How does a small protein grip a surface where greasy side chains sit among charged ones? Covering hydrocarbon is usually favorable, but taking water away from a charge is costly unless a partner replaces it. Our target, a DUF4142 domain-containing protein from Dysgonomonas, poses this problem along its helices.

Target sequence: MNKFILFCISFTIIFASCKSGNDKDFSNISVLVDEAEVIINKYDNNVQSALDSKKYDYIKVVSQAAMDSSNVKINDLKNLILSPPTEELRISAIAYIKSLQKIINAQELYTTISDTTSTDTAKDLDANFRETVEHAKKMREAYATKLNTLTN

Our starting point, a helical minibinder of 75 residues: SEVSKKLLKRYKELISRGLDLVDDDPDLIGMLEALVEGMQELMKNPDDISEESVKEMEEFLDEAEEEIEEEEEKQ

Backbone model:
Amino acid sequence: MNKFILFCISFTIIFASCKSGNDKDFSNISVLVDEAEVIINKYDNNVQSALDSKKYDYIKVVSQAAMDSSNVKINDLKNLILSPPTEELRISAIAYIKSLQKIINAQELYTTISDTTSTDTAKDLDANFRETVEHAKKMREAYATKLNTLTN
Amino acid sequence: SEVSKKLLKRYKELISRGLDLVDDDPDLIGMLEALVEGMQELMKNPDDISEESVKEMEEFLDEAEEEIEEEEEKQ
């Protein structure tokens, strides 16, 4: 029996990017992005624990919790009062968190795999999951680049 | 000026509507970034805006609103 792929996204570098002391908007955005990354890393650990314990039905529970928590971060980003220069960073931050949510959805689809699932279907689910992870890495790079450009 | 205030209000309203729609779709991201950049340009010299610039901004805002309305119907 093949293990389902568990991907740990390690976004461990956190900067207070406010050099001018007046860039609270950038800090408020980056804190919310960091919290969303904590949510996805916790989700990854919870999925791994569920797989190790063969509690496959629990993956749906932890997926819903991670979706709900990350939606709170998206809503917090939407409600920030921001100066115009930081609006592009907010857009990038929300887009990035949405890409993390696609990982959660792809991982939850693994709960549909059973002994009757075809090898081709399982391969498609695995390929889709890997694609969502690679896309999220690209979105993180776009967010990080935007943050660096706007703060330097 | 009254024209600049009206344009600025329209930019802000479309940006707010667009933020409710934003996904990782590069076309939506690009349109929202263009709205933000247009708003920033307007704010640099709000009292020195030419009639030609007003017309260009209004045409852009009309196009952006159309795209936002289409996306809102899909959601």

The structures are computed, and each outcome is inferred from how a model rates the predicted interface; nothing here is measured. Every trial makes its swaps in the binder, building on the best design so far and competing against it.

## Trial 1

We begin with Glu37His, and the prediction is essentially unchanged. On the binder's second helix, histidine replaces a like-charge approach to the target's Glu88 with packing and a hydrogen bond. That sounds attractive, yet brings no clear gain, so Glu37 stays.

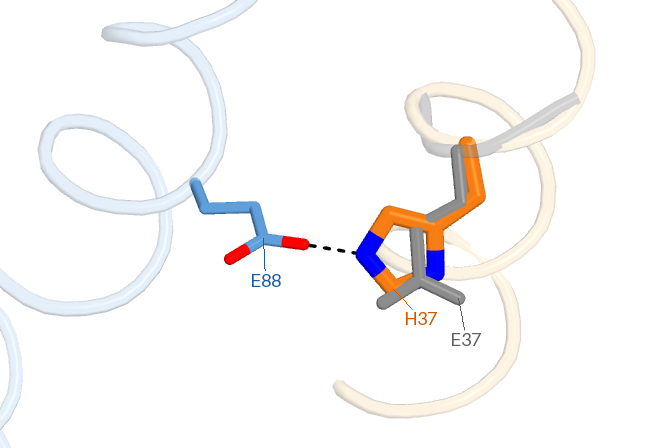
Glu37His beside target Glu88, with the old side chain gray, the new one orange and target residues blue. Throughout, dashed lines are the polar contacts of just the one model drawn; the text counts only contacts that most of the models share.

## Trial 2

Asp24Ser+Leu32Ile comes out far behind in the prediction. The binder's loop residue Asp24 normally pairs with target Lys102 and hydrogen-bonds to His135, while Leu32, on the second helix, rests against target Ile91. The variant cannot be placed reliably, so we cannot tell which swap is responsible.

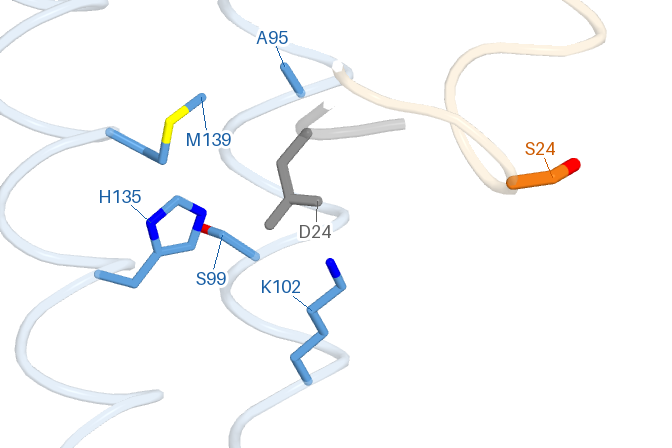
Asp24Ser, overlaid on the earlier pose, near target Lys102, His135 and Met139.

## Trial 3

Asp24Glu+Ile29Phe+Gln40Glu is predicted to destabilize the complex severely, leaving no trustworthy arrangement to inspect. A longer acid by target Lys102, a ring against Ala95 or a charge beside Pro84 could each be the trouble. We keep the starting design.

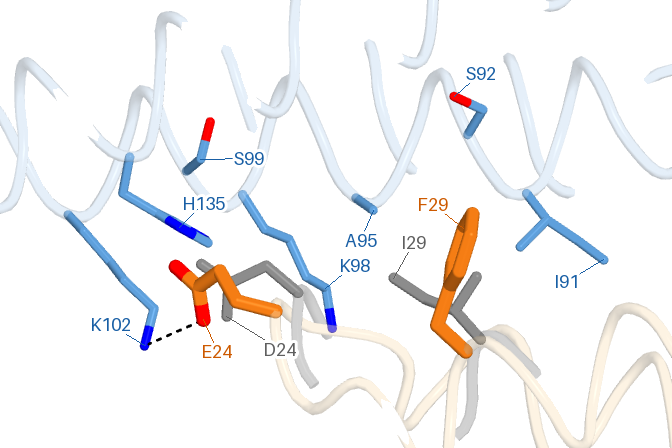
Asp24Glu+Ile29Phe near target Ile91, Ala95, Lys102 and His135.

## Trial 4

Next comes Gln40Ile, which is predicted to strengthen binding. This second-helix position gives up a hydrogen bond to the backbone of target Pro84 but still leans on that residue, and binder Val22 gains contact with target Ala95. Proline's nonpolar ring plausibly prefers a hydrocarbon neighbor. We carry Ile40 forward.

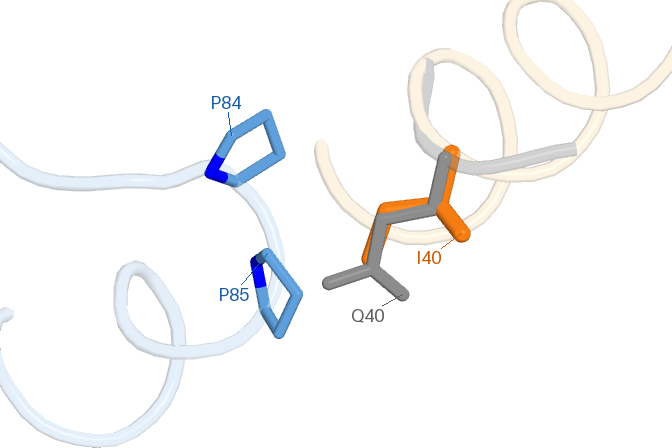
Gln40Ile beside target Pro84 and Pro85.

## Trial 5

Asp24Leu+Pro26Glu comes out ahead in the prediction. Position 24 abandons target Lys102, His135 and Met139 to settle against Ala95 and Lys98. Binder Leu19 gains contacts with target Lys78, Ile91 and Ile94, although binder Val22 and Met39 lose some packing.

Nonpolar contact may repay the lost salt bridge. But position 26, despite having no lasting target contact, could influence the second helix. We keep both swaps.

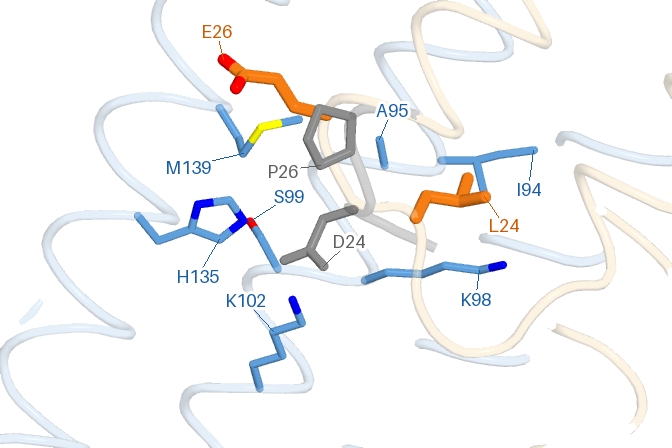
Asp24Leu+Pro26Glu with target residues including Ala95, Lys98 and Lys102.

## Trial 6

Leu19Trp+Leu24Tyr is expected to hurt badly. Tyr24 keeps leucine's partners. On the first helix, Trp19 lies against target Lys78, Arg90 and Ile94, but loses Ile91 and the backbone hydrogen bonds to Lys78 and Lys98. Perhaps tryptophan is too bulky, though tyrosine may share the blame. Both leucines stay.

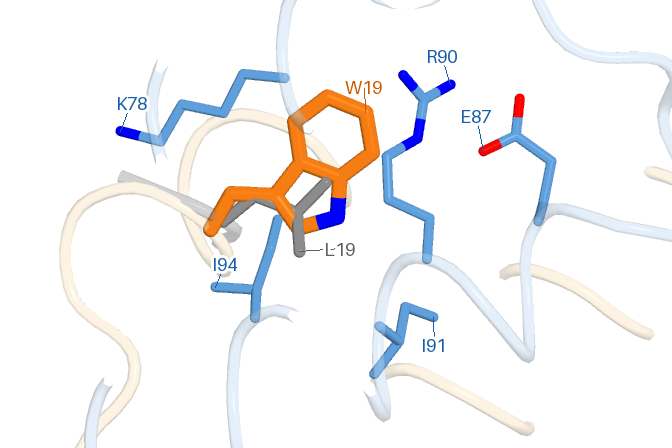
Leu19Trp among target Lys78, Arg90, Ile91 and Ile94.

## Trial 7

With Leu21Phe+Glu33Asp+Met43Ala, binding is predicted to weaken sharply. Loop position 21 loses its backbone hydrogen bond to target Lys98, and Ala43, on the second helix, falls short of target Pro84. Asp33 preserves the salt bridge to target Lys146 but stops packing against Glu88. Any of these losses could matter, and we keep none of the swaps.

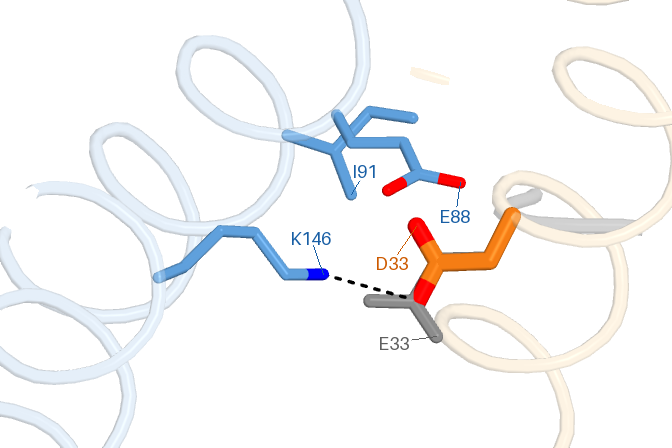
Glu33Asp with target Glu88, Ile91 and Lys146.

## Trial 8

Leu19Tyr makes little difference to the prediction. Tyrosine retains contact with target Ile91 and Ile94, along with the backbone hydrogen bond to Lys98, which may be why this ring is tolerated. We stay with Leu19.

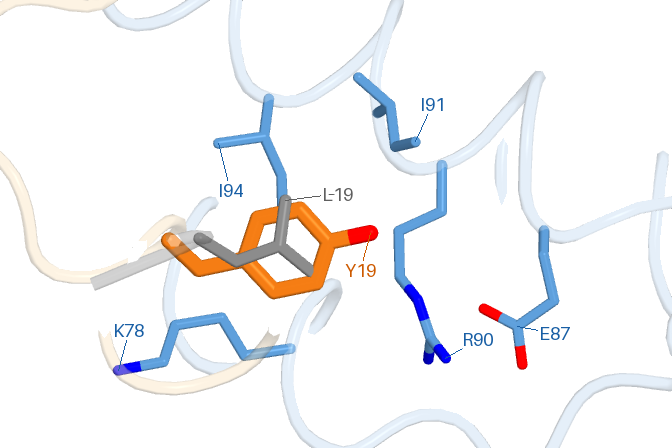
Leu19Tyr near target Lys78, Ile91 and Ile94.

## Trial 9

Leu24Phe+Glu33Met comes out about level in the prediction. Phe24 adds contact with target Ile94, while Met33 touches target Ile91 and sheds both the attraction to Lys146 and the repulsion from Glu88. Gains and losses may cancel, and the best design so far stands.

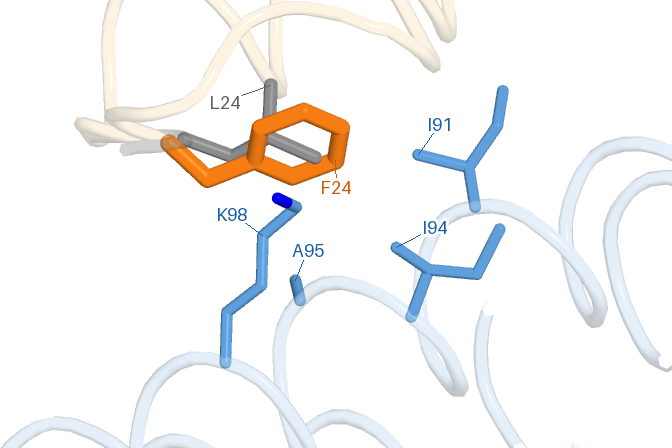
Leu24Phe beside target Ile94, Ala95 and Lys98.

## Trial 10

Leu19Met+Glu37Phe is predicted to weaken binding. Met19 keeps the target's two isoleucines and adds Arg90, but loses the backbone hydrogen bond to Lys78. Phe37 removes a charge near target Glu88 yet finds no steady partner, possibly leaving its ring exposed. We drop both.

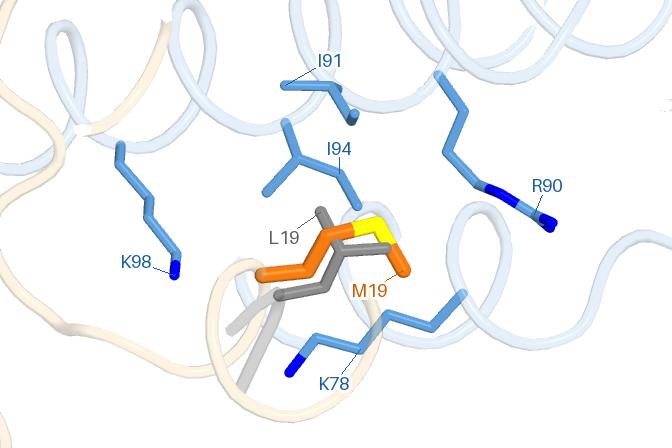
Leu19Met among target Lys78, Arg90, Ile91 and Ile94.

## Trial 11

Val22Glu is expected to neither help nor hurt. Either side chain only grazes target Lys98 from the binder's loop, so an opposite charge nearby does not guarantee a salt bridge. Val22 remains.

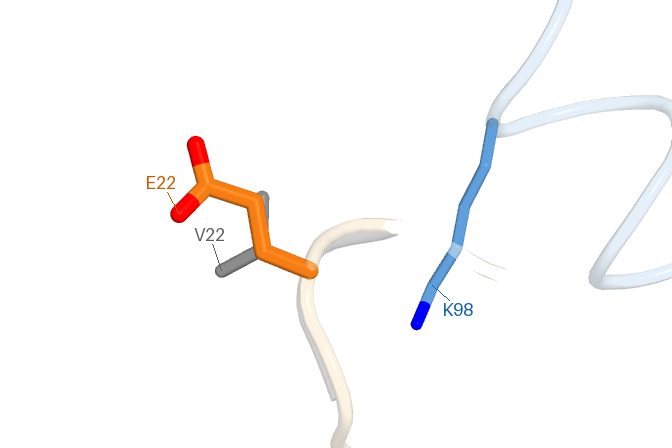
Val22Glu near target Lys98.

## Trial 12

Glu2Lys+Leu32Met+Glu33Asp is predicted to stabilize the complex. Position 2, on the first helix, has no lasting target contact, Met32 still meets target Ile91, and Asp33 keeps glutamate's partners. Binder Ile29 gains target Ile91 and Met139, while the Leu19 bond to target Lys78 and the Leu24 contact with target Lys98 disappear.

Flexible methionine and a shorter acid may let the second helix sit better, but no single swap can take the credit. Notice that Glu33Asp also appears in trial 7, in different company. All three go forward.

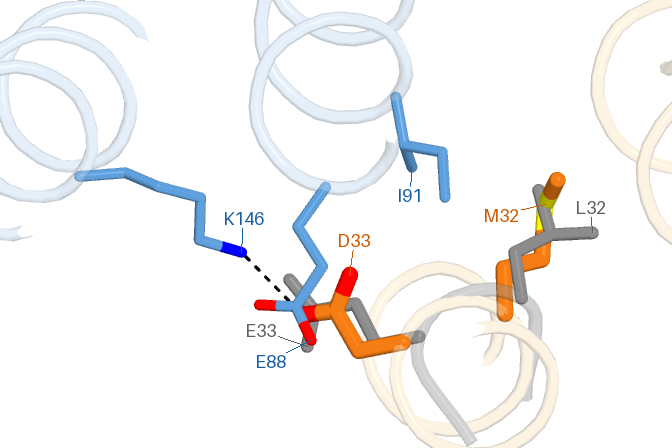
Leu32Met+Glu33Asp with target Glu88, Ile91 and Lys146.

## Trial 13

Ile29Phe+Val36Lys falls far behind in the prediction, with no dependable placement. Lysine might seem suited to valine's partners, target Glu87 and Glu88, but burying its charge could be costly. Phenylalanine may crowd the space by target Ile91, Ala95 and Met139. Neither is kept.

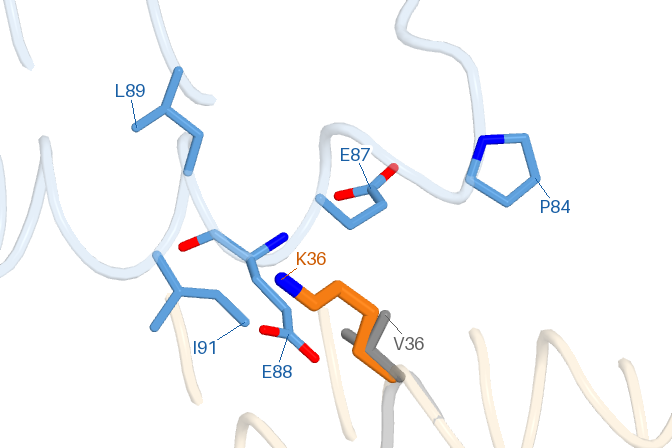
Val36Lys, overlaid on the earlier pose, near target Glu87 and Glu88.

## Trial 14

For Met32Gln+Ile40Val, we see a large predicted weakening of binding, and the binder's position becomes uncertain. Glutamine brings a polar amide toward target Ile91, while valine offers target Pro84 less hydrocarbon. Either could undermine packing, so Met32 and Ile40 stay.

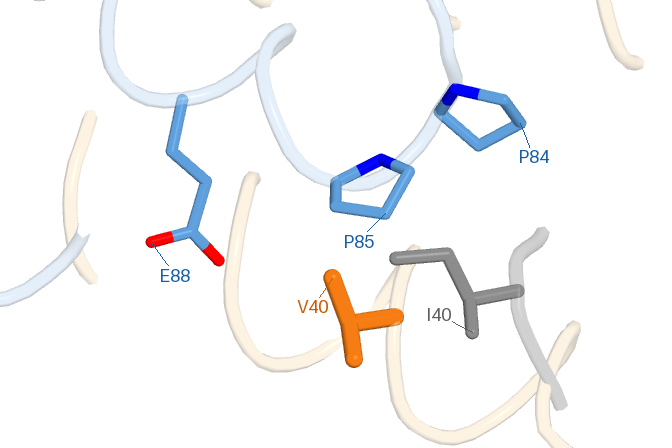
Ile40Val, overlaid on the earlier pose, beside target Pro84, Pro85 and Glu88.

## Trial 15

Leu24Met+Val36Ala+Ile40Arg is expected to hurt. Met24 adds target Lys98, Ala36 keeps valine's partners, and Arg40 leaves target Pro84 for Pro85 and a salt bridge with Glu88. Binder Ile29 also loses target Ile91. The new contacts apparently fail to repay the lost packing, and we set this variant aside.

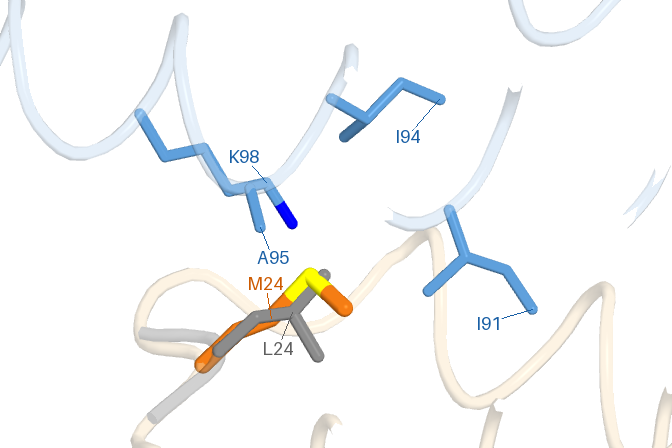
Leu24Met near target Ile94, Ala95 and Lys98.

## Trial 16

Asp33Glu+Ile40Glu+Lys55Glu is predicted to destabilize the complex greatly. Glu33 still pairs with target Lys146, Glu40 still touches target Pro84, and position 55, on the third helix, has no steady partner. Binder Ile29 again loses target Ile91, but the contacts hardly explain so large an effect. Added negative charge near the target's glutamates may contribute. We keep none of these swaps.

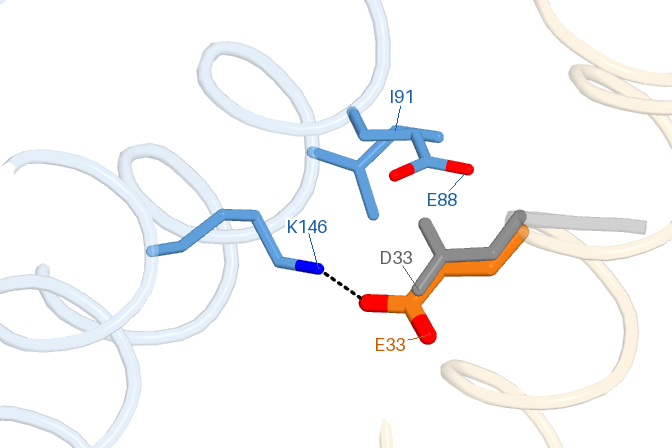
Asp33Glu with target Glu88, Ile91 and Lys146.

## What this target wants

The overall best is the design from trial 12, carrying Glu2Lys+Asp24Leu+Pro26Glu+Leu32Met+Glu33Asp+Gln40Ile. It comes out far ahead of the start in the prediction, with a confidently modelled interface.

Final sequence: SKVSKKLLKRYKELISRGLDLVDLDEDLIGMMDALVEGMIELMKNPDDISEESVKEMEEFLDEAEEEIEEEEEKQ

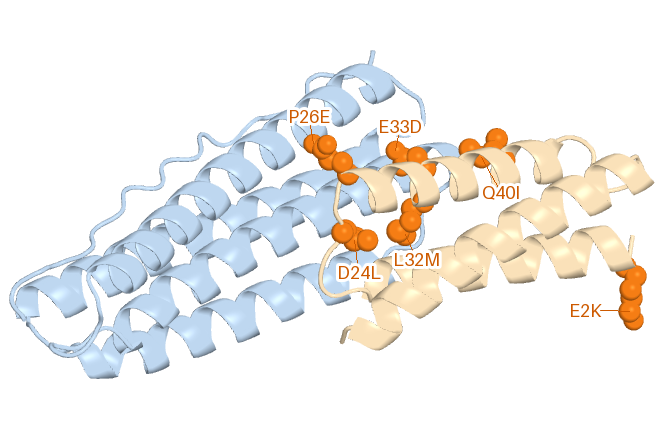
The final complex, with the target pale blue, the binder pale orange and side chains that differ from the start as orange spheres.

The predictions favor a nonpolar center: binder Leu19, Ile29 and Met32 around target Ile91, with Leu24 on target Ala95. Further along, binder Val36 lies against target Glu87 and Glu88, and binder Ile40 and Met43 cover target Pro84. Isoleucine at 40 is the only gain isolated by a single swap.

Around that center, the favored design pairs binder Asp20, Asp23 and Asp33 with target Lys78, Lys102 and Lys146, respectively, and makes backbone hydrogen bonds to target Lys98. Individual salt bridges seem negotiable, and there is room for tyrosine at binder position 19, or for phenylalanine at 24 together with methionine at 33.

What to avoid is less certain, because the evidence comes from combined swaps. The predictions disfavor binders with tryptophan at 19, phenylalanine at 29, glutamine at 32, lysine at 36, a charge at 40, or shortened side chains at 36, 40 or 43. They favor medium-sized hydrophobic side chains at these positions, with acids at the edges to meet the target's lysines.